Editing a helical minibinder against Bromodomain-containing factor 1

The target was a sequence from Bromodomain-containing factor 1 of Saccharomycetales: AMGAPKPPQEPDMNNLPENPIPQHQAKFVLNTIKAVKRNREAVPFLHPVDTVKLNVPFYYNYIPRPMDLSTIERKINLKAYEDVSQVVDDFNLMVKNCKKFNGEAAGISKMATNIQAQFEKLMVKVPPKELPAGTNVA

The starting binder, a miniprotein of 71 residues, was: MEGLSEEEEEEEEEELEEARRRQLLYVIRQMIEAAREEVREEGSEEAARDAVEWLREMREMFRRDDGIPFD

Co-folded model of the target and the binder:
């Protein structure tokens, strides 16, 4: 049976945003991703699923938009995000992909939940894009 | 998945389950290698004991939750 083709690697270098997240937020989220990568439970998520090496050609039938920590880090470094909410969305996508492919009860899915909890705790302190007086919602 | 017969759904589920097993075994190998790297970098008996304990905990989790023996 034929598997769906591998999606293009992110980010699309021909479609980078004109107004990427500001440097102070980029530094914060980059450091956050690096902290998550040091967690022992992040090991399954450090790199994209290698469907060729694992002989799982049907992976992209179930997971049309793969995501992993190295891709998030690369997108931050290449200024591919225009809002920190997009970093959160990609992290959540990575966790959702894992649970979809493996099932919520699987051990790897529990690891995904744990690093998601770590990420969420660290992101509480993300600085605002702008520093407006009297309005700061975390 | 509209249009799949019952027979095709069963075959797809079997392929999915086998793929999950391959992924999990690969992940287990990666965890072992990561633990070995931590011990090499720290070079202490405490690091080795911590890594062994972590791998034991992971083995129990995968055995309990995924039915996969570790080693």
């Amino acid at each position: 049976a034929m598997g769906a083709p591998k999606p293009p690697q992110e980010p699309d270098m021909n479609n980078l945003p004109e107004n990427p997240i500001p440097q102070h937020q980029a530094k914060f989220v980059l450091n956050t991703i690096k902290a998550v990568k040091r967690n022992r439970e992040a090991v399954p998520f450090l790199h994209p699923v290698d469907t060729v090496k694992l002989n799982v050609p049907f992976y992209y039938n179930y997971i049309p938009r793969p995501m992993d920590l190295s891709t998030i880090e690369r997108k931050i470094n290449l200024k591919a995000y225009e809002d920190v909410s997009q970093v959160v969305d990609d992290f959540n996508l990575m966790v959702k992909n894992c649970k979809k492919f493996n099932g919520e009860a699987a051990g790897i899915s529990k690891m995904a939940t744990n690093i998601q909890a770590q990420f969420e705790k660290l992101m509480v302190k993300v600085p605002p894009k702008e520093l407006p007086a009297g309005t700061n919602v975390a | 998945m509209e249009g799949l017969s019952e027979e095709e759904e069963e075959e797809e589920e079997e392929e999915l389950e086998e793929a999950r097993r391959r992924q999990l075994l690969y992940v287990i190998r990666q965890m072992i290698e990561a633990a070995r790297e931590e011990v090499r970098e720290e070079g202490s008996e405490e690091a080795a004991r911590d890594a062994v304990e972590w791998l034991r905990e992971m083995r129990e989790m995968f055995r309990r939750d995924d039915g996969i023996p570790f080693d």

The site on the target included a nonpolar patch around Val43, Pro44, Ile108 and Met111, with the charged Arg40 and Glu41 beside it. It extended to the stretch from Lys53 to Phe58, to Tyr62, and to the turn from Lys100 to Gly107. The binder lay across this surface with two helices. Every structure and binding outcome described here was computed, and none was measured. Each variant was made from the best design so far, the incumbent, and compared with it.

The R22Q + Q30N + D66R variant was predicted to bind less strongly than the starting design. On the binder's first helix, Arg22 had hydrogen-bonded to the backbone of target Leu54 and Asn55, whereas the shorter glutamine only grazed Leu54. Position 30 remained at the fringe of target Val43. On the second helix, Arg66 gave up the aspartate's hold on target Ala106 and Gly107. Binder Asp65 took over those contacts but lost its salt bridge to target Lys110. The starting design remained the incumbent.

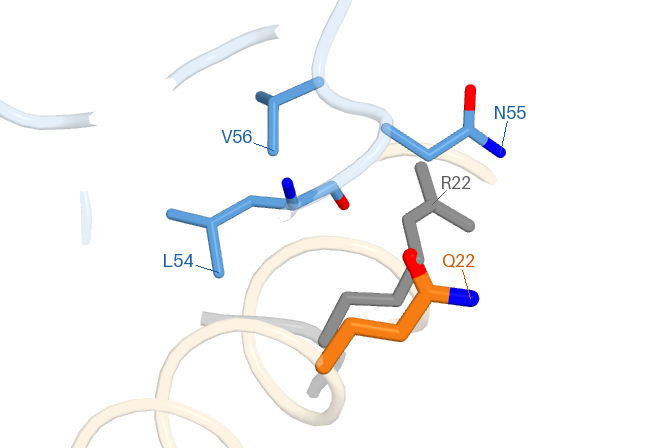
R22Q near target Leu54, Asn55 and Val56, with the old side chain in gray, the new one in orange and the target's residues in blue. The close-ups each come from a single predicted structure, whose polar contacts are dashed; the text counts only contacts that most of the models share.

The sequence containing R20Q + M31K bound far more loosely in the prediction and was set aside. Binder Arg20 had rested on target Phe101 and Asn102, hydrogen-bonding to the Phe101 backbone, while binder Met31 had covered Val43 and Met111. The variant could not be placed reliably, but a shortened reach at 20 and a charge against a nonpolar patch at 31 were both plausible causes.

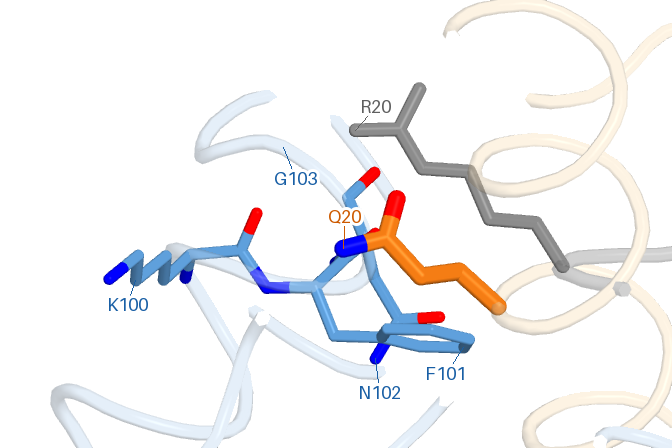
R20Q beside target Lys100 to Gly103, with the variant laid onto the earlier design's pose.

The modelled interaction between the target and the E15K + A19D variant suffered badly. Binder Glu15 had leaned on target Phe58, and binder Ala19 had sat against Val56. No dependable pose emerged. Aspartate may have been hard to accommodate where a methyl group met a hydrophobic side chain, although the charge reversal at 15 could also have mattered.

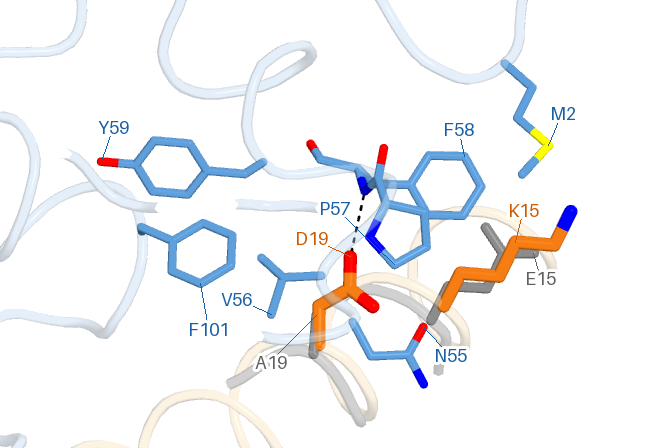
A19D and E15K with target residues including Val56, Phe58 and Tyr59.

Once M61R + D66E was introduced, the predicted interaction weakened. Binder Met61 had lain against target Gly107 and Met111, and arginine traded that packing for a salt bridge with target Glu41. Glu66 preserved the aspartate's contacts with Ala106 and Gly107. This pointed toward position 61, where an ion pair may have been poor compensation for nonpolar packing. Neither edit was kept.

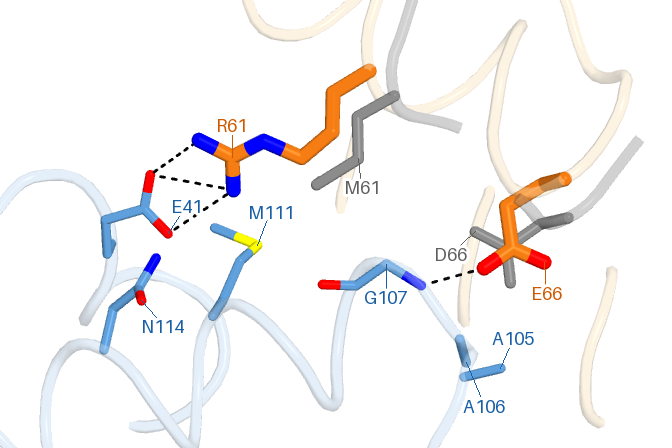
M61R and D66E with target Glu41, Ala106, Gly107 and Met111.

What R20H + M31Q + E38M did to computed binding was weaken it greatly, leaving no trustworthy pose. Histidine lacks the reach with which binder Arg20 met target Phe101, and glutamine brought a polar group to the position facing Val43 and Met111. Methionine could not reproduce binder Glu38's salt bridge with target Arg40. Any of these might have been responsible.

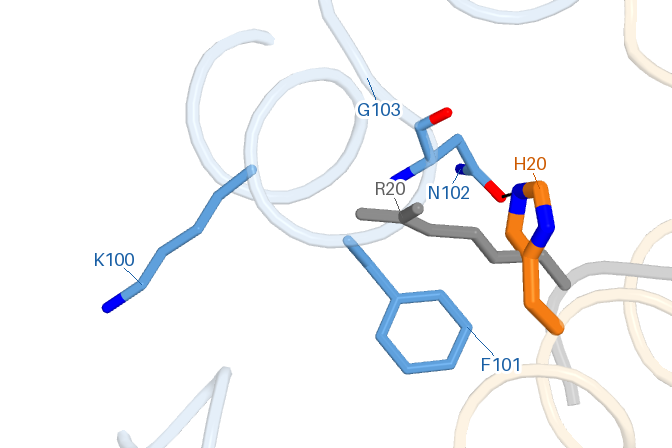
R20H beside target Lys100, Phe101, Asn102 and Gly103.

The Q23K + E38D + F62D variant was expected to bind far less strongly. Binder Gln23 had fitted against target Leu54 and Phe101 and hydrogen-bonded to Asn102, an enclosed setting that may not suit a charge. Aspartate shortened the acid reaching for target Arg40, and another replaced binder Phe62, whose ring had covered Gly107. The geometry was too uncertain to separate these explanations.

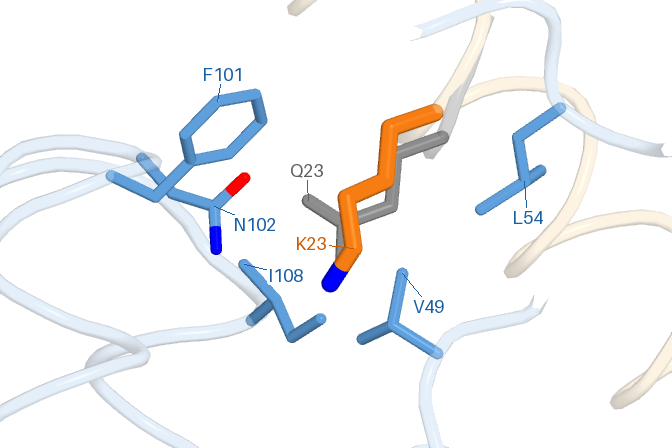
Q23K among target Val49, Leu54, Phe101, Asn102 and Ile108.

The sequence containing R20S + Q23R was modelled as binding much more loosely, with no settled arrangement on the target. Serine was probably too short to reach target Phe101 as binder Arg20 had. An arginine one helical turn along evidently did not make up for it, and may itself have crowded Leu54 and Asn102.

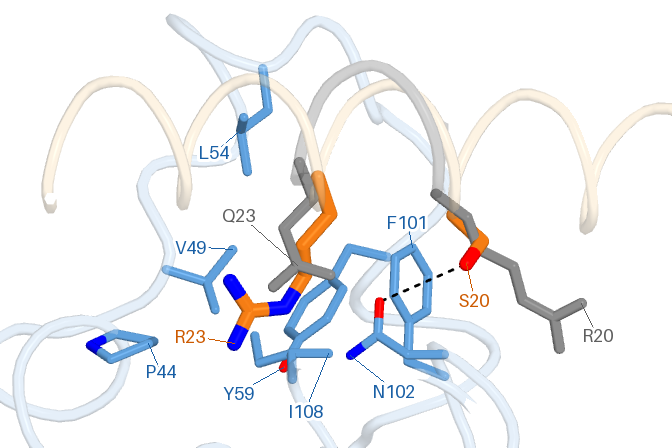
Q23R and R20S with target residues including Leu54, Phe101, Asn102 and Ile108.

The predicted interaction between the target and the A51R + D66A variant suffered heavily, and its pose was unresolved. Binder Ala51 had only brushed target Arg40, so arginine there risked both crowding and repulsion. Alanine at 66 removed the carboxylate that could accept a hydrogen bond from the target's Gly107 backbone. The starting design still stood.

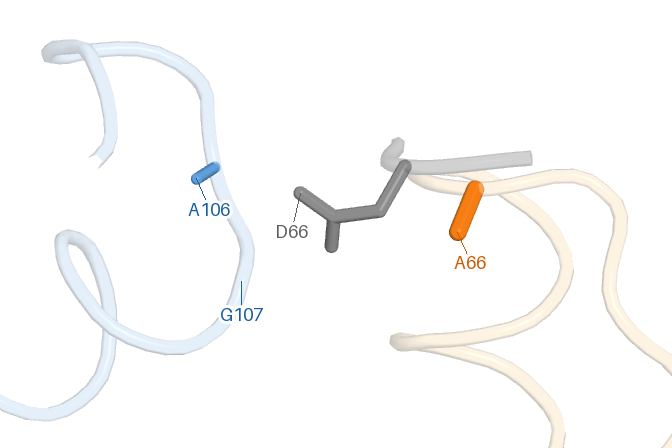
D66A beside target Ala106 and Gly107.

Once M31L + D65N was introduced, the computed interaction strengthened. Binder Leu31 covered target Val43 and Met111 as methionine had, with a less flexible side chain that stayed nonpolar, unlike the earlier lysine and glutamine. Binder Asn65 exchanged the salt bridge with target Lys110 for a hydrogen bond to the Ala105 backbone. Elsewhere, binder Gln23 slipped off Phe101. Either edit could have supplied the gain, and both passed into the new incumbent.

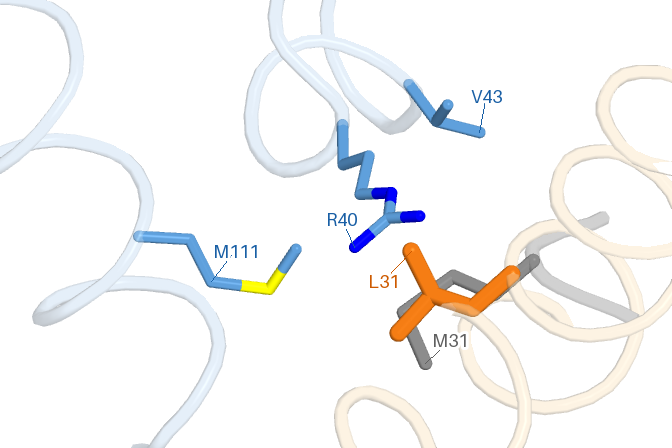
M31L with target Arg40, Val43 and Met111.

What Q23T + A35R did to predicted binding was strengthen it. Threonine gave up binder Gln23's hydrogen bond to target Asn102 and lay only lightly against Leu54, Phe101 and Asn102. A small neutral residue may have suited this space better than the long cations tried earlier. Binder Ala35 had made no lasting contact, whereas Arg35 lay along target Arg40 despite their like charges. Binder Met58 also came to rest on target Met111. The added packing may have outweighed the repulsion, and this variant became the incumbent.

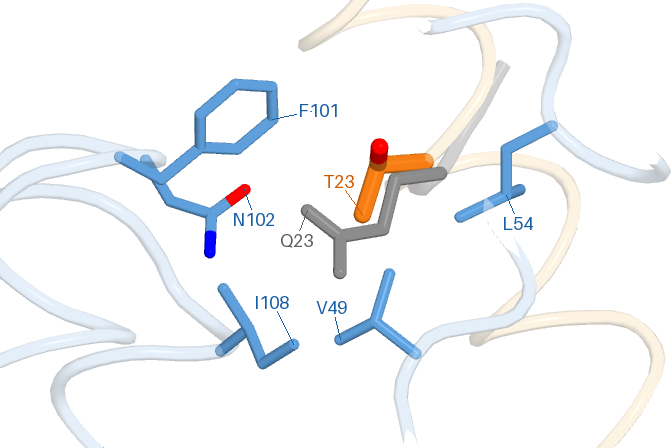
Q23T among target Val49, Leu54, Phe101, Asn102 and Ile108.

The M1L + E7G variant was predicted to bind about as strongly as the incumbent. Binder position 1, in the terminal loop, and position 7, early in the first helix, had no persistent contact with the target before or after. The edits were not kept.

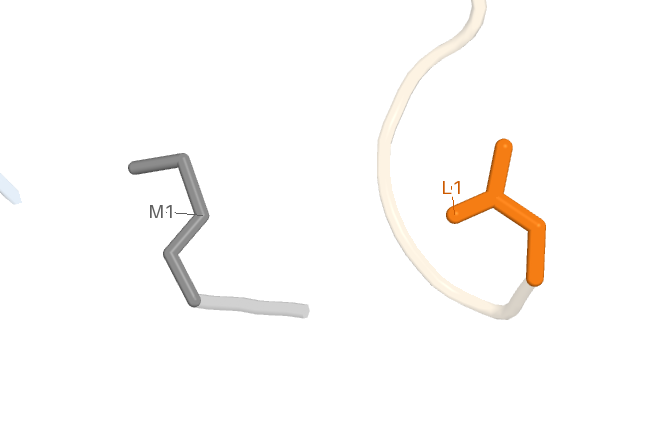
M1L, with the old binder laid onto the new pose and no target residue near enough to draw.

The sequence containing A34P + A51V bound far more loosely in the model, which found no convincing placement. Binder Ala34 had just skimmed target Val43, and Ala51 was by now clear of the target. Lost contacts therefore explained little. Proline lacks the backbone NH that a helix needs, and valine is a weaker helix former than alanine, so damage to the binder's fold was a reasonable suspicion.

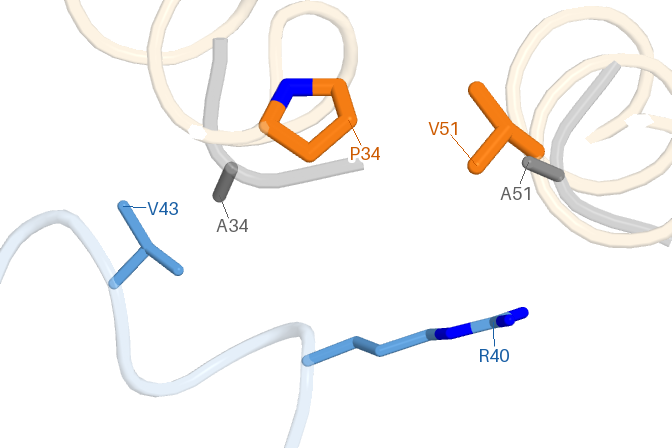
A34P and A51V near target Arg40 and Val43, with the variant laid onto the earlier design's pose.

The modelled interaction between the target and the M1L + E14R + L24T variant benefited. None of these binder positions engaged the target steadily before or after, so the contacts did not explain the gain. M1L had already appeared without benefit, which hinted at the other edits. Arg14 might have eased repulsion within the binder's glutamate-rich first helix. All three were carried into the new incumbent.

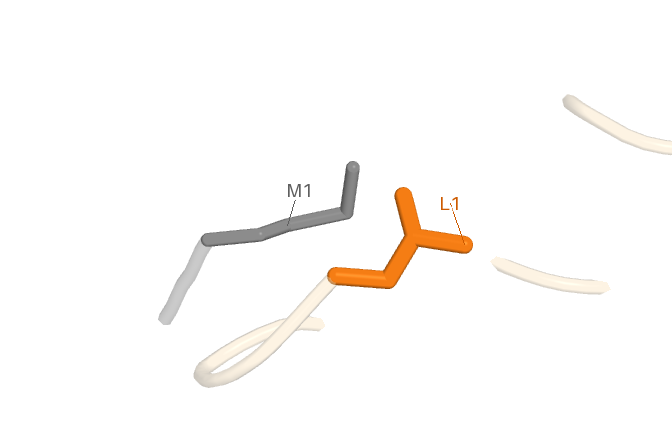
M1L, with no target residue close enough to be shown.

Once R20N + M61N was introduced, the predicted interaction weakened sharply and the pose became unreliable. In the incumbent, binder Arg20 hydrogen-bonded to the backbone of target Lys100, Phe101 and Asn102, and binder Met61 covered Gly107 and Met111. Asparagine was probably too short for the first role and too polar for the second.

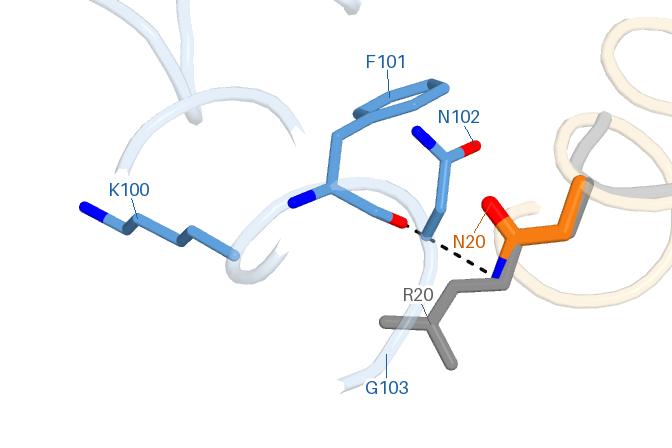
R20N beside target Lys100, Phe101, Asn102 and Gly103.

What E17R + M58K did to computed binding was leave it roughly as it was. Binder position 17 stayed clear of the target. Lys58 swapped methionine's packing on target Met111 for a salt bridge with Glu41, while binder Met61 gained contact with Lys110 and binder Asn65 eased off Gly107. These changes seemed to cancel, and the incumbent stayed.

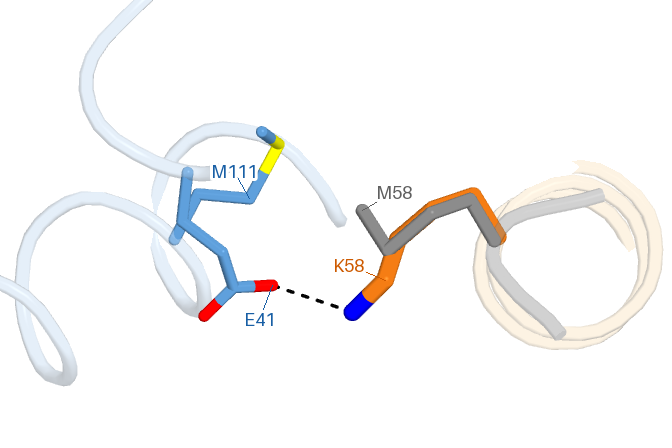
M58K with target Glu41 and Met111.

The R36G + M58K variant was also expected to bind about as strongly, and was not adopted. Binder position 36 had no stable contact either way. Lys58 again left target Met111 to pair with Glu41, this time also lying against it, and binder Asn65 again drew back from Gly107. The repeat suggested that position 58 could use either partner.

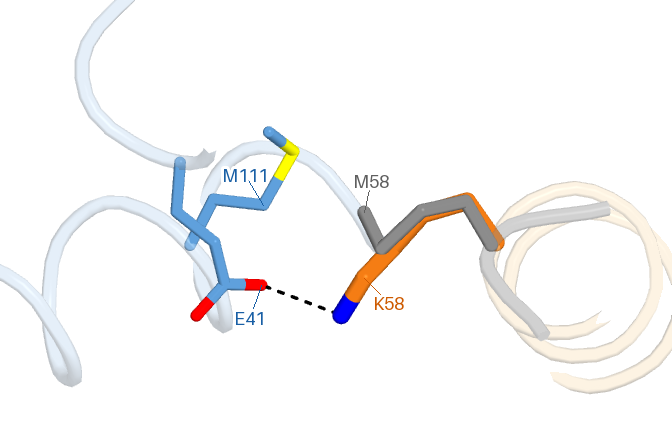
M58K shown with target Glu41 and Met111.

The sequence containing L16N + E38K was predicted to bind far more loosely, without a credible pose. Binder Leu16 had nestled against the rings of target Tyr62 and Phe101, a poor setting for a small polar amide. Lysine at 38 put a positive charge where glutamate had paired with target Arg40. Either edit could have accounted for the loss.

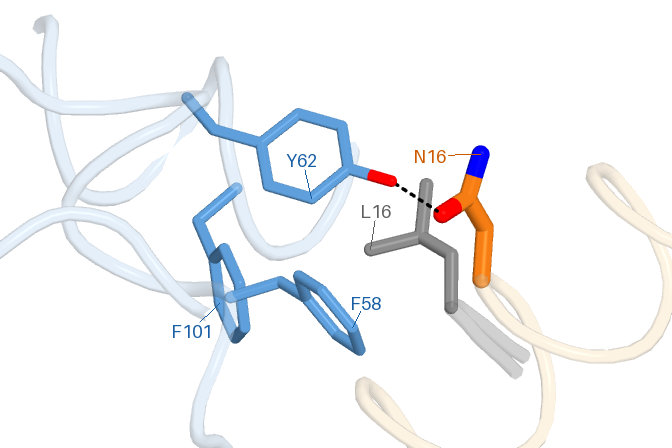
L16N with target Phe58, Tyr62 and Phe101.

The best design overall carried M1L + E14R + Q23T + L24T + M31L + A35R + D65N. It was predicted to bind far better than the start, with a confidently modelled interface. Its sequence was: LEGLSEEEEEEEERELEEARRRTTLYVIRQLIEARREEVREEGSEEAARDAVEWLREMREMFRRNDGIPFD

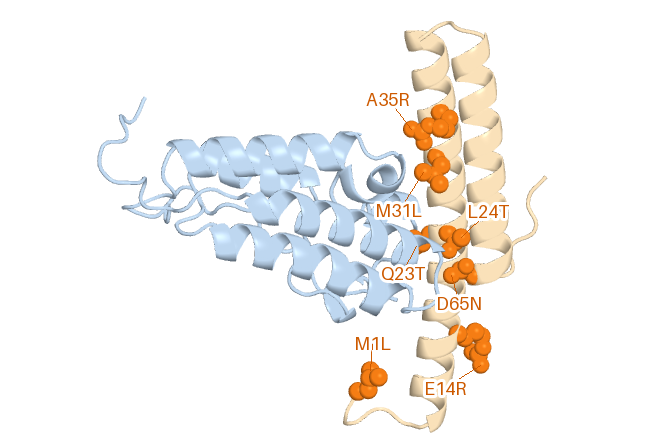
The whole final complex, with the target in pale blue, the binder in pale orange and side chains that differ from the start as orange spheres.

The predictions favored a binder that combined nonpolar packing with hydrogen bonds to the target's backbone, though edits came in groups and each position's role remained an inference. On the first helix, they favored leucine at 16 against target Tyr62 and Phe101, alanine at 19 against Val56, and leucine at 31 against Val43 and Met111. Long arginines at 20 and 22 reached the target backbone around Phe101 and Leu54, and every variant lacking Arg20 fared far worse. Position 23 accepted a small neutral threonine. Target Arg40 was best met by glutamate at 38, supported by binder Asp50 and Trp54, with Arg35 tolerated alongside.

On the second helix, the predictions favored nonpolar Met61 and Phe62 over target Gly107, with Asn65 and Asp66 bonding to the nearby backbone, while position 58 accepted methionine or lysine. They argued against charged or polar residues at 16, 19, 31, 61 and 62, long cations at 23, shortening or removing the acid at 38, and proline within the helix.